The target is an ACT domain-containing protein from Actinokineospora, possibly a single domain of it.

Target sequence: MTDPGPLRVLVTVDDDGMGRLPDLVADLRAVGLSVDAVLEHVGVVTGSIDPAGVAGVRAVLGVEGIELERSDWGF

Starting antibody Fv (VH and VL, each numbered sequentially): VH: EVKLLESGGGLVQPGGSQKLSCAASGFTFSKYLMSWVRQAPGKGLEWIGEIKSDGNTTNYTPSLKDKFIISRDNAKNTLYLQMSKVRSEDTALYYCARLAPNGLKYWGQGTTLTVSS VL: DIVMTQAAFSNPVTLGTSASISCRSSKSLELLFGITLLYWYLQKPGQSPQLLIYQLTKRFSGVPDRFSSSGSGTDFTLRISRVEAEDVGVYYCAQALELPYTFGGGTKLEIK

Predicted starting complex, target first:
Amino acid sequence: MTDPGPLRVLVTVDDDGMGRLPDLVADLRAVGLSVDAVLEHVGVVTGSIDPAGVAGVRAVLGVEGIELERSDWGF
Amino acid sequence: EVKLLESGGGLVQPGGSQKLSCAASGFTFSKYLMSWVRQAPGKGLEWIGEIKSDGNTTNYTPSLKDKFIISRDNAKNTLYLQMSKVRSEDTALYYCARLAPNGLKYWGQGTTLTVSS
Amino acid sequence: DIVMTQAAFSNPVTLGTSASISCRSSKSLELLFGITLLYWYLQKPGQSPQLLIYQLTKRFSGVPDRFSSSGSGTDFTLRISRVEAEDVGVYYCAQALELPYTFGGGTKLEIK
């Protein structure tokens, strides 16, 4: 059975996360995020992750939220 | 409470140099990206540049990068703007600002640089 | 550089009525996933700028809901319903999509 593949995601960072950004990015990688870009000025990290890892991203200290790229039709 | 206090403004002759300071308190200064923004009299806001928390990475508005050097001393909780070859159009109120994920949230009161012949 | 364009003055408004302030960018400010990196600042007379709106539509903490912002592509509008005397000042739009970060020239809100 083939996995649907990794999801492209945008992670938003809160003010406390801005003050620990290198560690936050390392924590994101540890939960399986493949980081594409760190947009420090706006507190955003972009990348991809297997769907099973999304809950882990939300649990990282300093993460405000996660936005998923909508890549499928017809839900 | 986040506080930013600029100093070091004053009168400078054209072609001269000046160094502005910004004293920071109320947050762990060494962890945050800091910016300088200026406002010429009766004019709008102009972003000068920024410096990352480690003090080694800077970005500038391209027209200003040869004249202005942003630095920081994390042990002293102080941000600096070194200006050289100043001209009359550099007369402005200079703000330091701390970045937050929602934009430039924290601003100082500004310090005025006046360039006169 | 991304150029942000604003008129220097709004049409004067009567207290308690609505005002609109326009901003145009030389390039789309849309980031991936539909996030738009357009910001509004207010500079009240004699004060430092203060953040009002971030990411096009999100009000900063403590900003009244009579402030709203909308737009698409390169055209943006800040609307202020029930204008109060404390709303007097210069409104700046700004972009955070690309370095260097740039501001509009500012629009002065006038009360008649």

All structures and effects on binding here are computed predictions, not measurements.

## Trial 1

The VH L33->F variant, modelled with the target, is seemingly a stronger binder. This CDR-H1 leucine touches target E40, while phenylalanine reaches both E40 and H41, and VH E50 also settles against H41. The broader ring plausibly covers this patch better. The variant becomes the baseline.

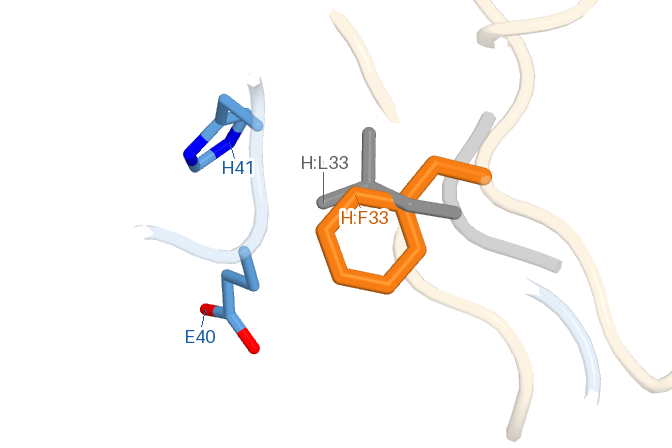
VH L33->F beside target E40 and H41, with the old side chain gray, the new one orange and target residues blue. These views use one predicted model apiece and draw its polar contacts as dashes; the text follows the consensus of the predictions, so the two can differ.

## Trial 2

Grafting VL L97->Y and VL Y101->F onto the baseline improves its predicted grip. Within CDR-L3, position 97 has no persistent target contact either way, and position 101 stays against target H41 without its hydroxyl. The contacts do not explain the gain or assign it to either edit. Both carry forward.

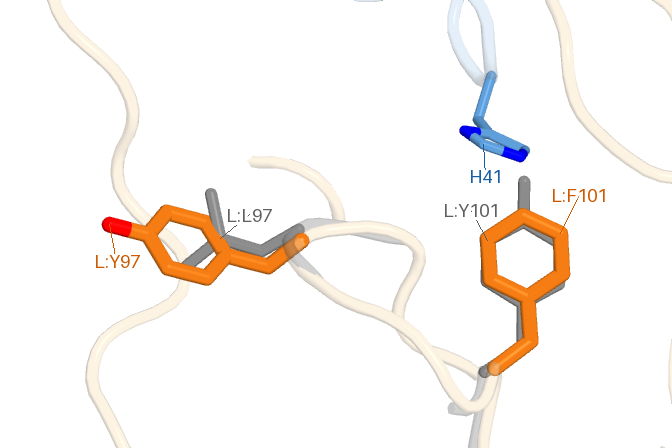
VL Y101->F and VL L97->Y, with target H41.

## Trial 3

Edits: VH F33->Q, VH R98->N and VH P101->H. Predicted hold on the target: far looser. No reliable complex emerges. In the baseline, VH F33 covers target E40 and H41, VH R98 forms a salt bridge with target D15, and VH P101 nestles against target V13, D14, D15 and M18. Any of these replacements could be responsible, and none is kept.

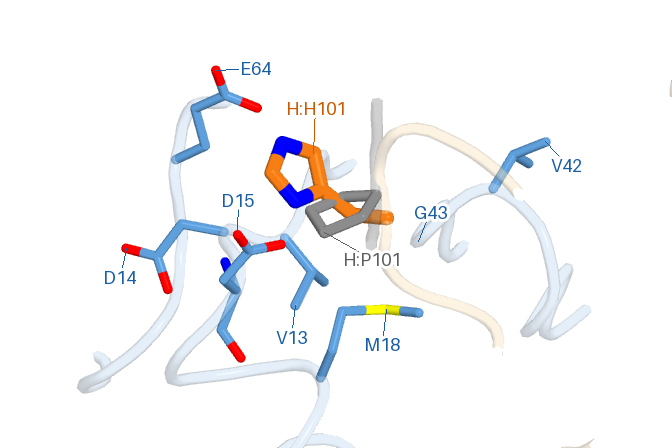
VH P101->H amid target residues including V13, D14, D15 and M18.

## Trial 4

The variant with VH L99->A, VH Y106->R and VL L31->F is modelled as a much weaker binder, with no dependable placement. The original residues meet target M18 and H41 (VH L99), D15 (VH Y106, faintly) and L39 (VL L31). Alanine may leave a gap in the CDR-H3 contact, but the edits cannot be separated. The baseline stands.

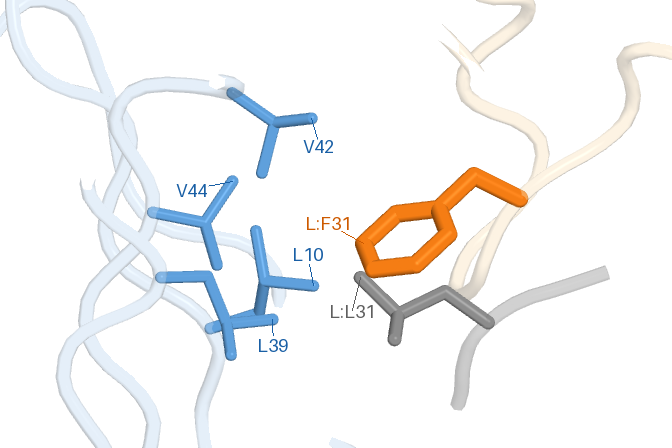
VL L31->F near target L10, L39, V42 and V44.

## Trial 5

Adding VH G55->E and VL L32->P leaves the predicted grip about the same. VH position 55, in CDR-H2, makes no lasting target contact with either residue. In CDR-L1, proline gives up the leucine's glancing contact with target R8 and L10, which seems to matter little. Neither edit is kept.

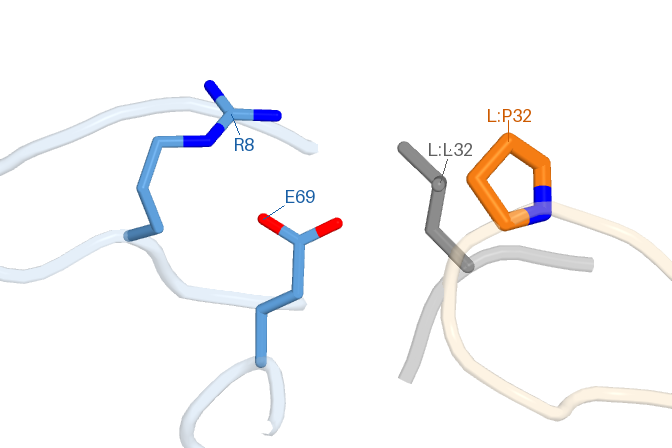
VL L32->P with target R8 and E69.

## Trial 6

Edit: VH L99->K. Predicted hold: far looser. Leucine lies against target M18 and H41. Lysine still touches H41 and hydrogen-bonds to its backbone, but loses M18. VH K105 gains a salt bridge with target D15, while VH Y32 loses its hydrogen bond to the D15 backbone. The new polar contacts apparently cannot replace leucine's nonpolar fit, and the edit is dropped.

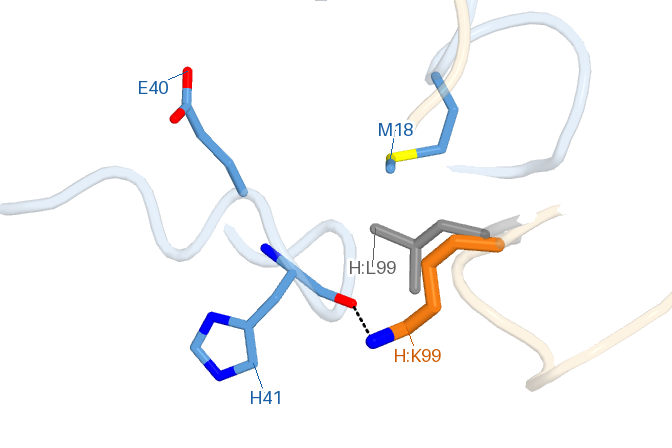
VH L99->K beside target M18, E40 and H41.

## Trial 7

Modelled with the target, the variant carrying VH L99->D, VH Y106->K and VL L99->T seems a much weaker binder. Its position is too uncertain to read contacts. Both leucines touch target H41 in the baseline, and VH Y106 grazes target D15. Another charge at VH 99 is a likely contributor, given trial 6. The baseline is retained.

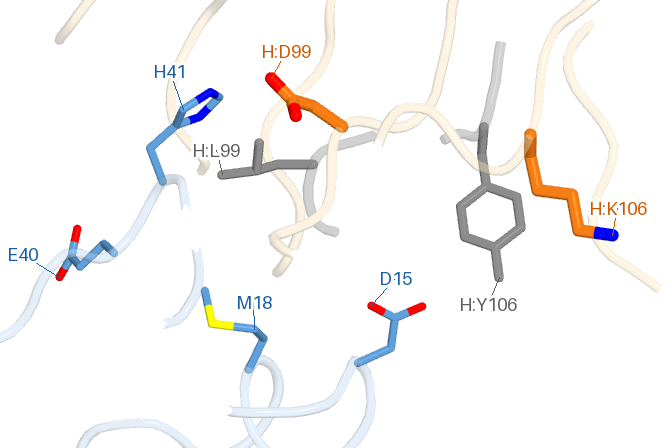
VH L99->D and VH Y106->K, with target D15, M18, E40 and H41.

## Trial 8

Introducing VL T57->S leaves the predicted grip essentially unchanged. Neither residue engages the target from this CDR-L2 position, so the lost methyl group probably has little to affect. Threonine stays.

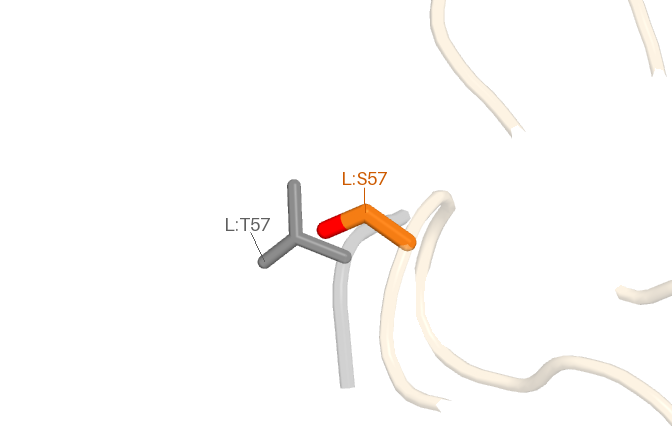
VL T57->S, with no target residue close enough to draw.

## Trial 9

Edits: VL E30->V and VL L32->P. Predicted hold: neither tighter nor looser. VL position 30 stays off the target, and proline again sheds the slight contact with target R8 and L10. Neighbouring VL F33 trades target L68 for T46, suggesting a small, inconsequential shift in CDR-L1. Neither edit is adopted.

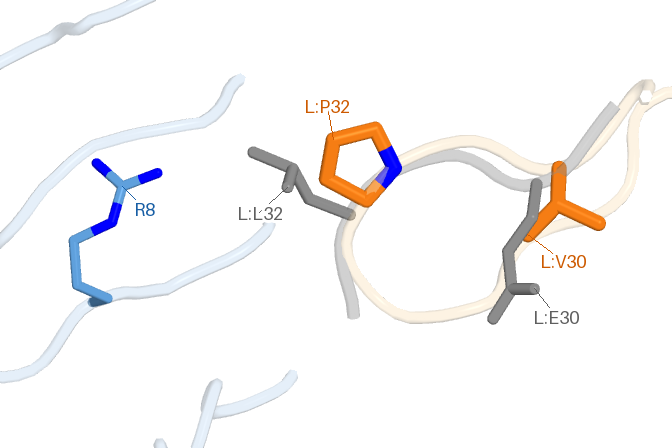
VL L32->P and VL E30->V, with target R8.

## Trial 10

The variant with VH L99->R, VL Y54->K and VL Q55->L is predicted to be a much weaker binder. Arginine hydrogen-bonds to the backbone of target E40 and H41 but loses M18. Framework VL K54 turns a faint contact with target E64 into a salt bridge, and VL position 55 brushes target T12 instead of V42.

Meanwhile, VH Y32 loses target M18 and its bond to D15, and VH F33 loses target H41. The resemblance to trial 6 points toward VH 99, without isolating it. All three edits are discarded.

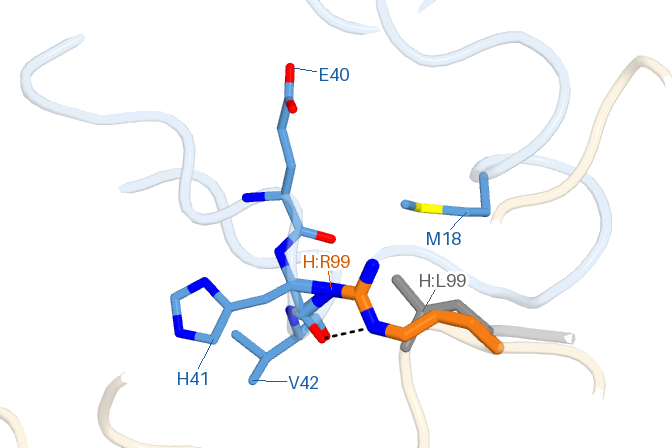
VH L99->R beside target M18, E40, H41 and V42.

## Trial 11

Grafting VL L31->M, VL L32->P and VL F60->L onto the baseline improves its predicted grip. Methionine only skims target L39, where leucine sat more firmly. Proline keeps a faint touch on target L10 but none on R8, and VL position 60, in CDR-L2, stays off the target. These lighter contacts do not explain the gain. The three carry forward together, with no single edit credited.

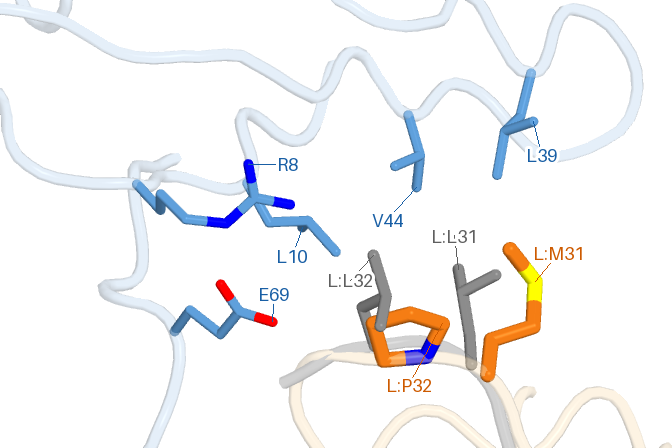
VL L31->M and VL L32->P near target R8, L10, L39, V44 and E69.

## Trial 12

Edits: VL E30->V, VL I35->L and VL T57->S. Predicted hold: about the same. VL positions 30 and 57 remain out of contact. In CDR-L1, isoleucine's contact with target L10 becomes a lighter leucine contact with L10 and V44. Either aliphatic shape seems acceptable beside these strand and nearby residues. The baseline is unchanged.

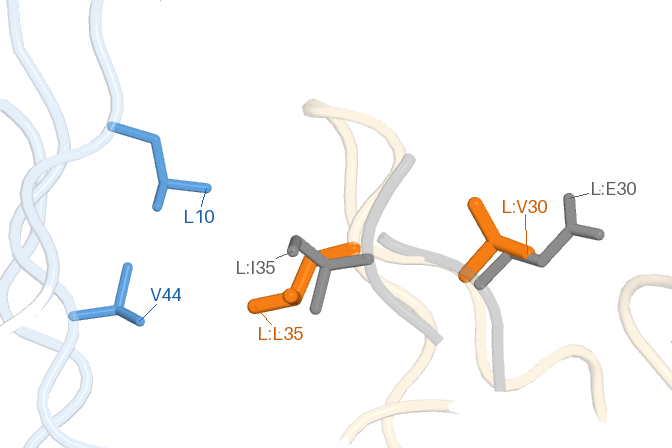
VL I35->L and VL E30->V, with target L10 and V44.

## Trial 13

The variant with VL T36->I and VL A96->Q is seemingly no different as a binder when modelled. VL position 36 has no consistent target contact either way. In CDR-L3, alanine's slight touch on target V42 gives way to a glutamine hydrogen bond with the backbone of target H41. The pair is not kept.

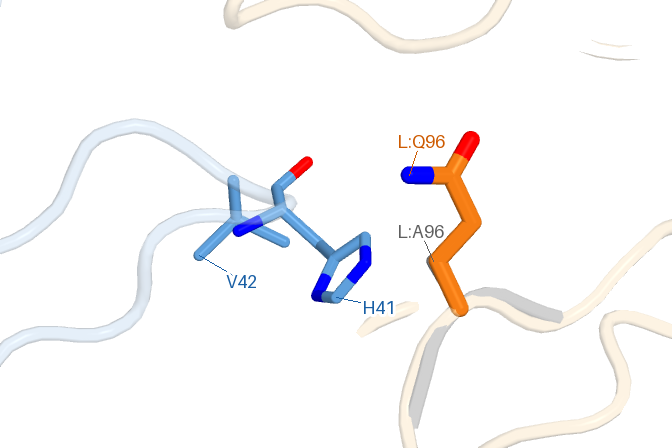
VL A96->Q beside target H41 and V42.

## Trial 14

Adding VH Y32->F, VL L37->F and VL L99->S greatly loosens the predicted grip, leaving no trustworthy binding geometry. In the baseline, VH Y32 hydrogen-bonds to the backbone of target D15 and rests on helical M18 and G19. VL L37 meets target V42, and VL L99 grazes target H41. Losing the tyrosine hydroxyl or crowding V42 could each contribute. The baseline stands.

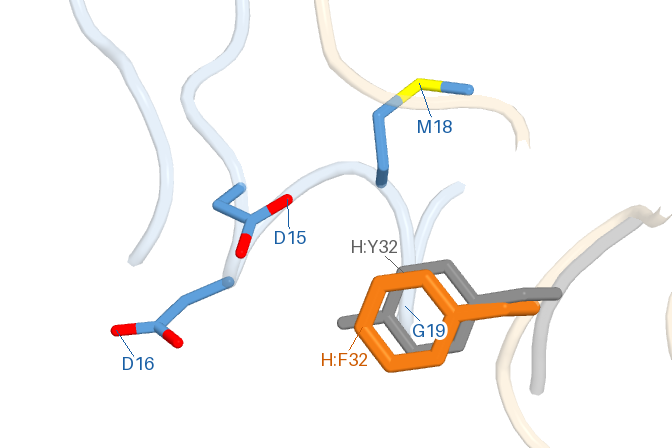
VH Y32->F near target D15, D16, M18 and G19.

## Trial 15

Edits: VH Y32->V, VL F33->Y and VL F101->T. Predicted hold: far looser. The complex is again unresolved. Valine lacks the ring and hydroxyl used at the target's helix, and threonine removes a ring from target H41. Tyrosine adds a hydroxyl where VL F33 lies across target R8, V9, L10, L68 and E69. The cause cannot be narrowed down, and none is retained.

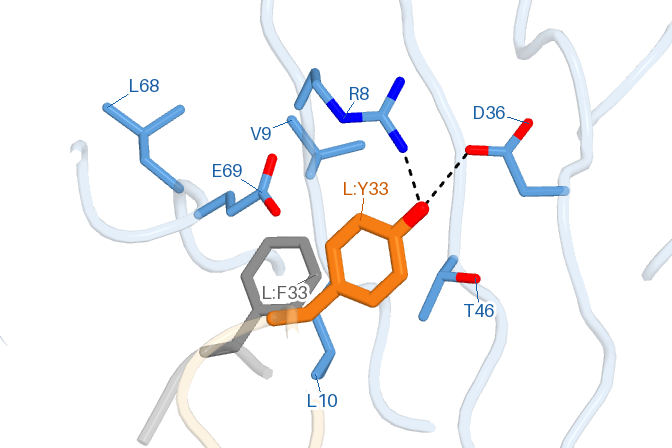
VL F33->Y among target residues including R8, V9, L10, L68 and E69.

## Trial 16

Modelled alone, VL A96->Q seems to make neither a stronger nor a weaker binder. Glutamine again replaces a marginal contact with target V42 by a hydrogen bond to the backbone of target H41. The cost of removing water from the amide may offset that bond. Alanine stays.

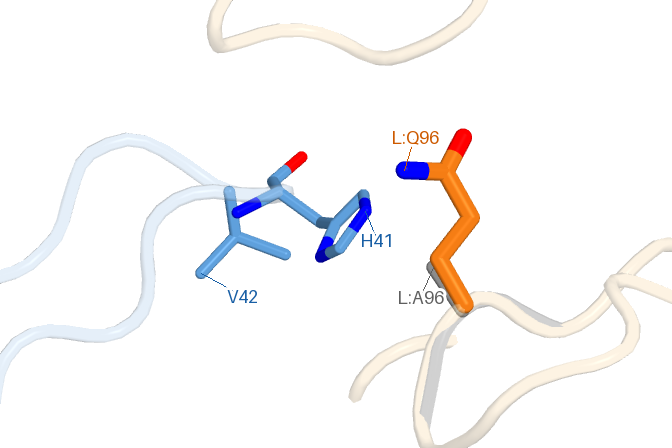
VL A96->Q with target H41 and V42.

## Trial 17

Introducing VH Y32->N loosens the predicted grip. Asparagine keeps none of tyrosine's contacts with target D15, M18 and G19. VH R98 also loses its salt bridge to D15, although VH Y106 gains a hydrogen bond there. Tyrosine's combination of ring and hydroxyl appears to suit this helix, consistent with trials 14 and 15. It stays in the baseline.

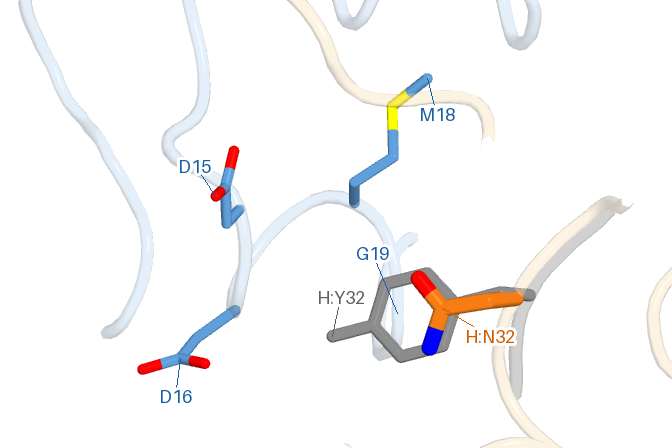
VH Y32->N near target D15, D16, M18 and G19.

## Trial 18

Edits: VH P101->V and VL F33->L. Predicted hold: looser. Valine keeps target V13 but loses proline's contacts with D14, D15 and M18. Leucine keeps target L10 and E69 and reaches W73, but loses R8, V9 and L68. Poorer coverage at either site could explain the decline. Neither edit is kept.

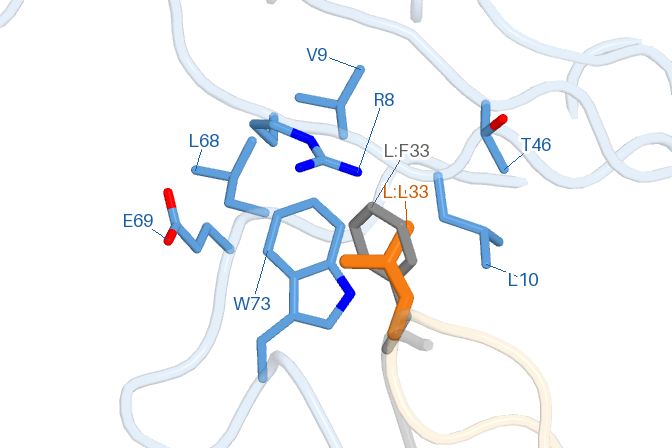
VL F33->L among target residues including R8, V9, L10, L68, E69 and W73.

## Final design

The best design is the baseline from trial 11, carrying VH L33->F and VL L31->M, L32->P, F60->L, L97->Y and Y101->F. It is predicted to bind far better than the start, with a confidently modelled interface.

Final sequence: VH: EVKLLESGGGLVQPGGSQKLSCAASGFTFSKYFMSWVRQAPGKGLEWIGEIKSDGNTTNYTPSLKDKFIISRDNAKNTLYLQMSKVRSEDTALYYCARLAPNGLKYWGQGTTLTVSS VL: DIVMTQAAFSNPVTLGTSASISCRSSKSLEMPFGITLLYWYLQKPGQSPQLLIYQLTKRLSGVPDRFSSSGSGTDFTLRISRVEAEDVGVYYCAQAYELPFTFGGGTKLEIK

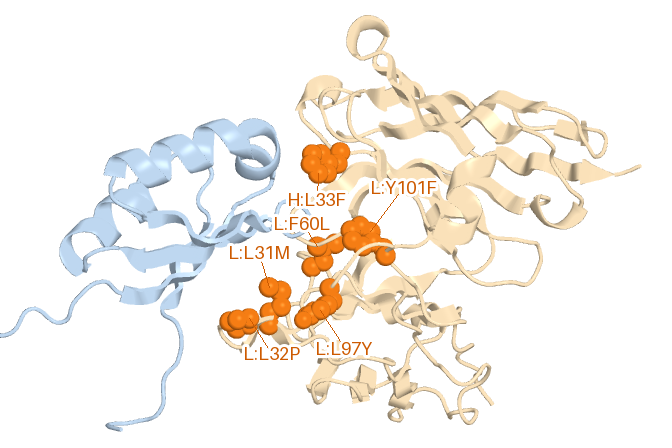
The final complex, with the target pale blue, the binder pale orange and side chains that differ from the start as orange spheres.

## What the predictions favor

At the target's E40–V42 loop, the predictions favor a largely nonpolar surround: phenylalanine at VH 33 and VL 101, and leucine at VH 99 and VL 37. VH E50 adds a hydrogen bond to target H41, and VH K52 a salt bridge to target E40. Of these positions, only VH 33 and VH 99 are tested singly.

Around the target's D15–G19 helix, they favor tyrosine at VH 32, supported by VH R98's positive charge at D15, VH P101's compact ring and VH K31's contact with G19. On the strands around target L10, they favor the broad ring of VL F33 and an aliphatic residue at VL 35.

They argue against a charge at VH 99, shortening VH Y32, or replacing several of these contact residues together. An added hydrogen bond or salt bridge is no guarantee of better predicted binding, especially when it displaces existing nonpolar contact.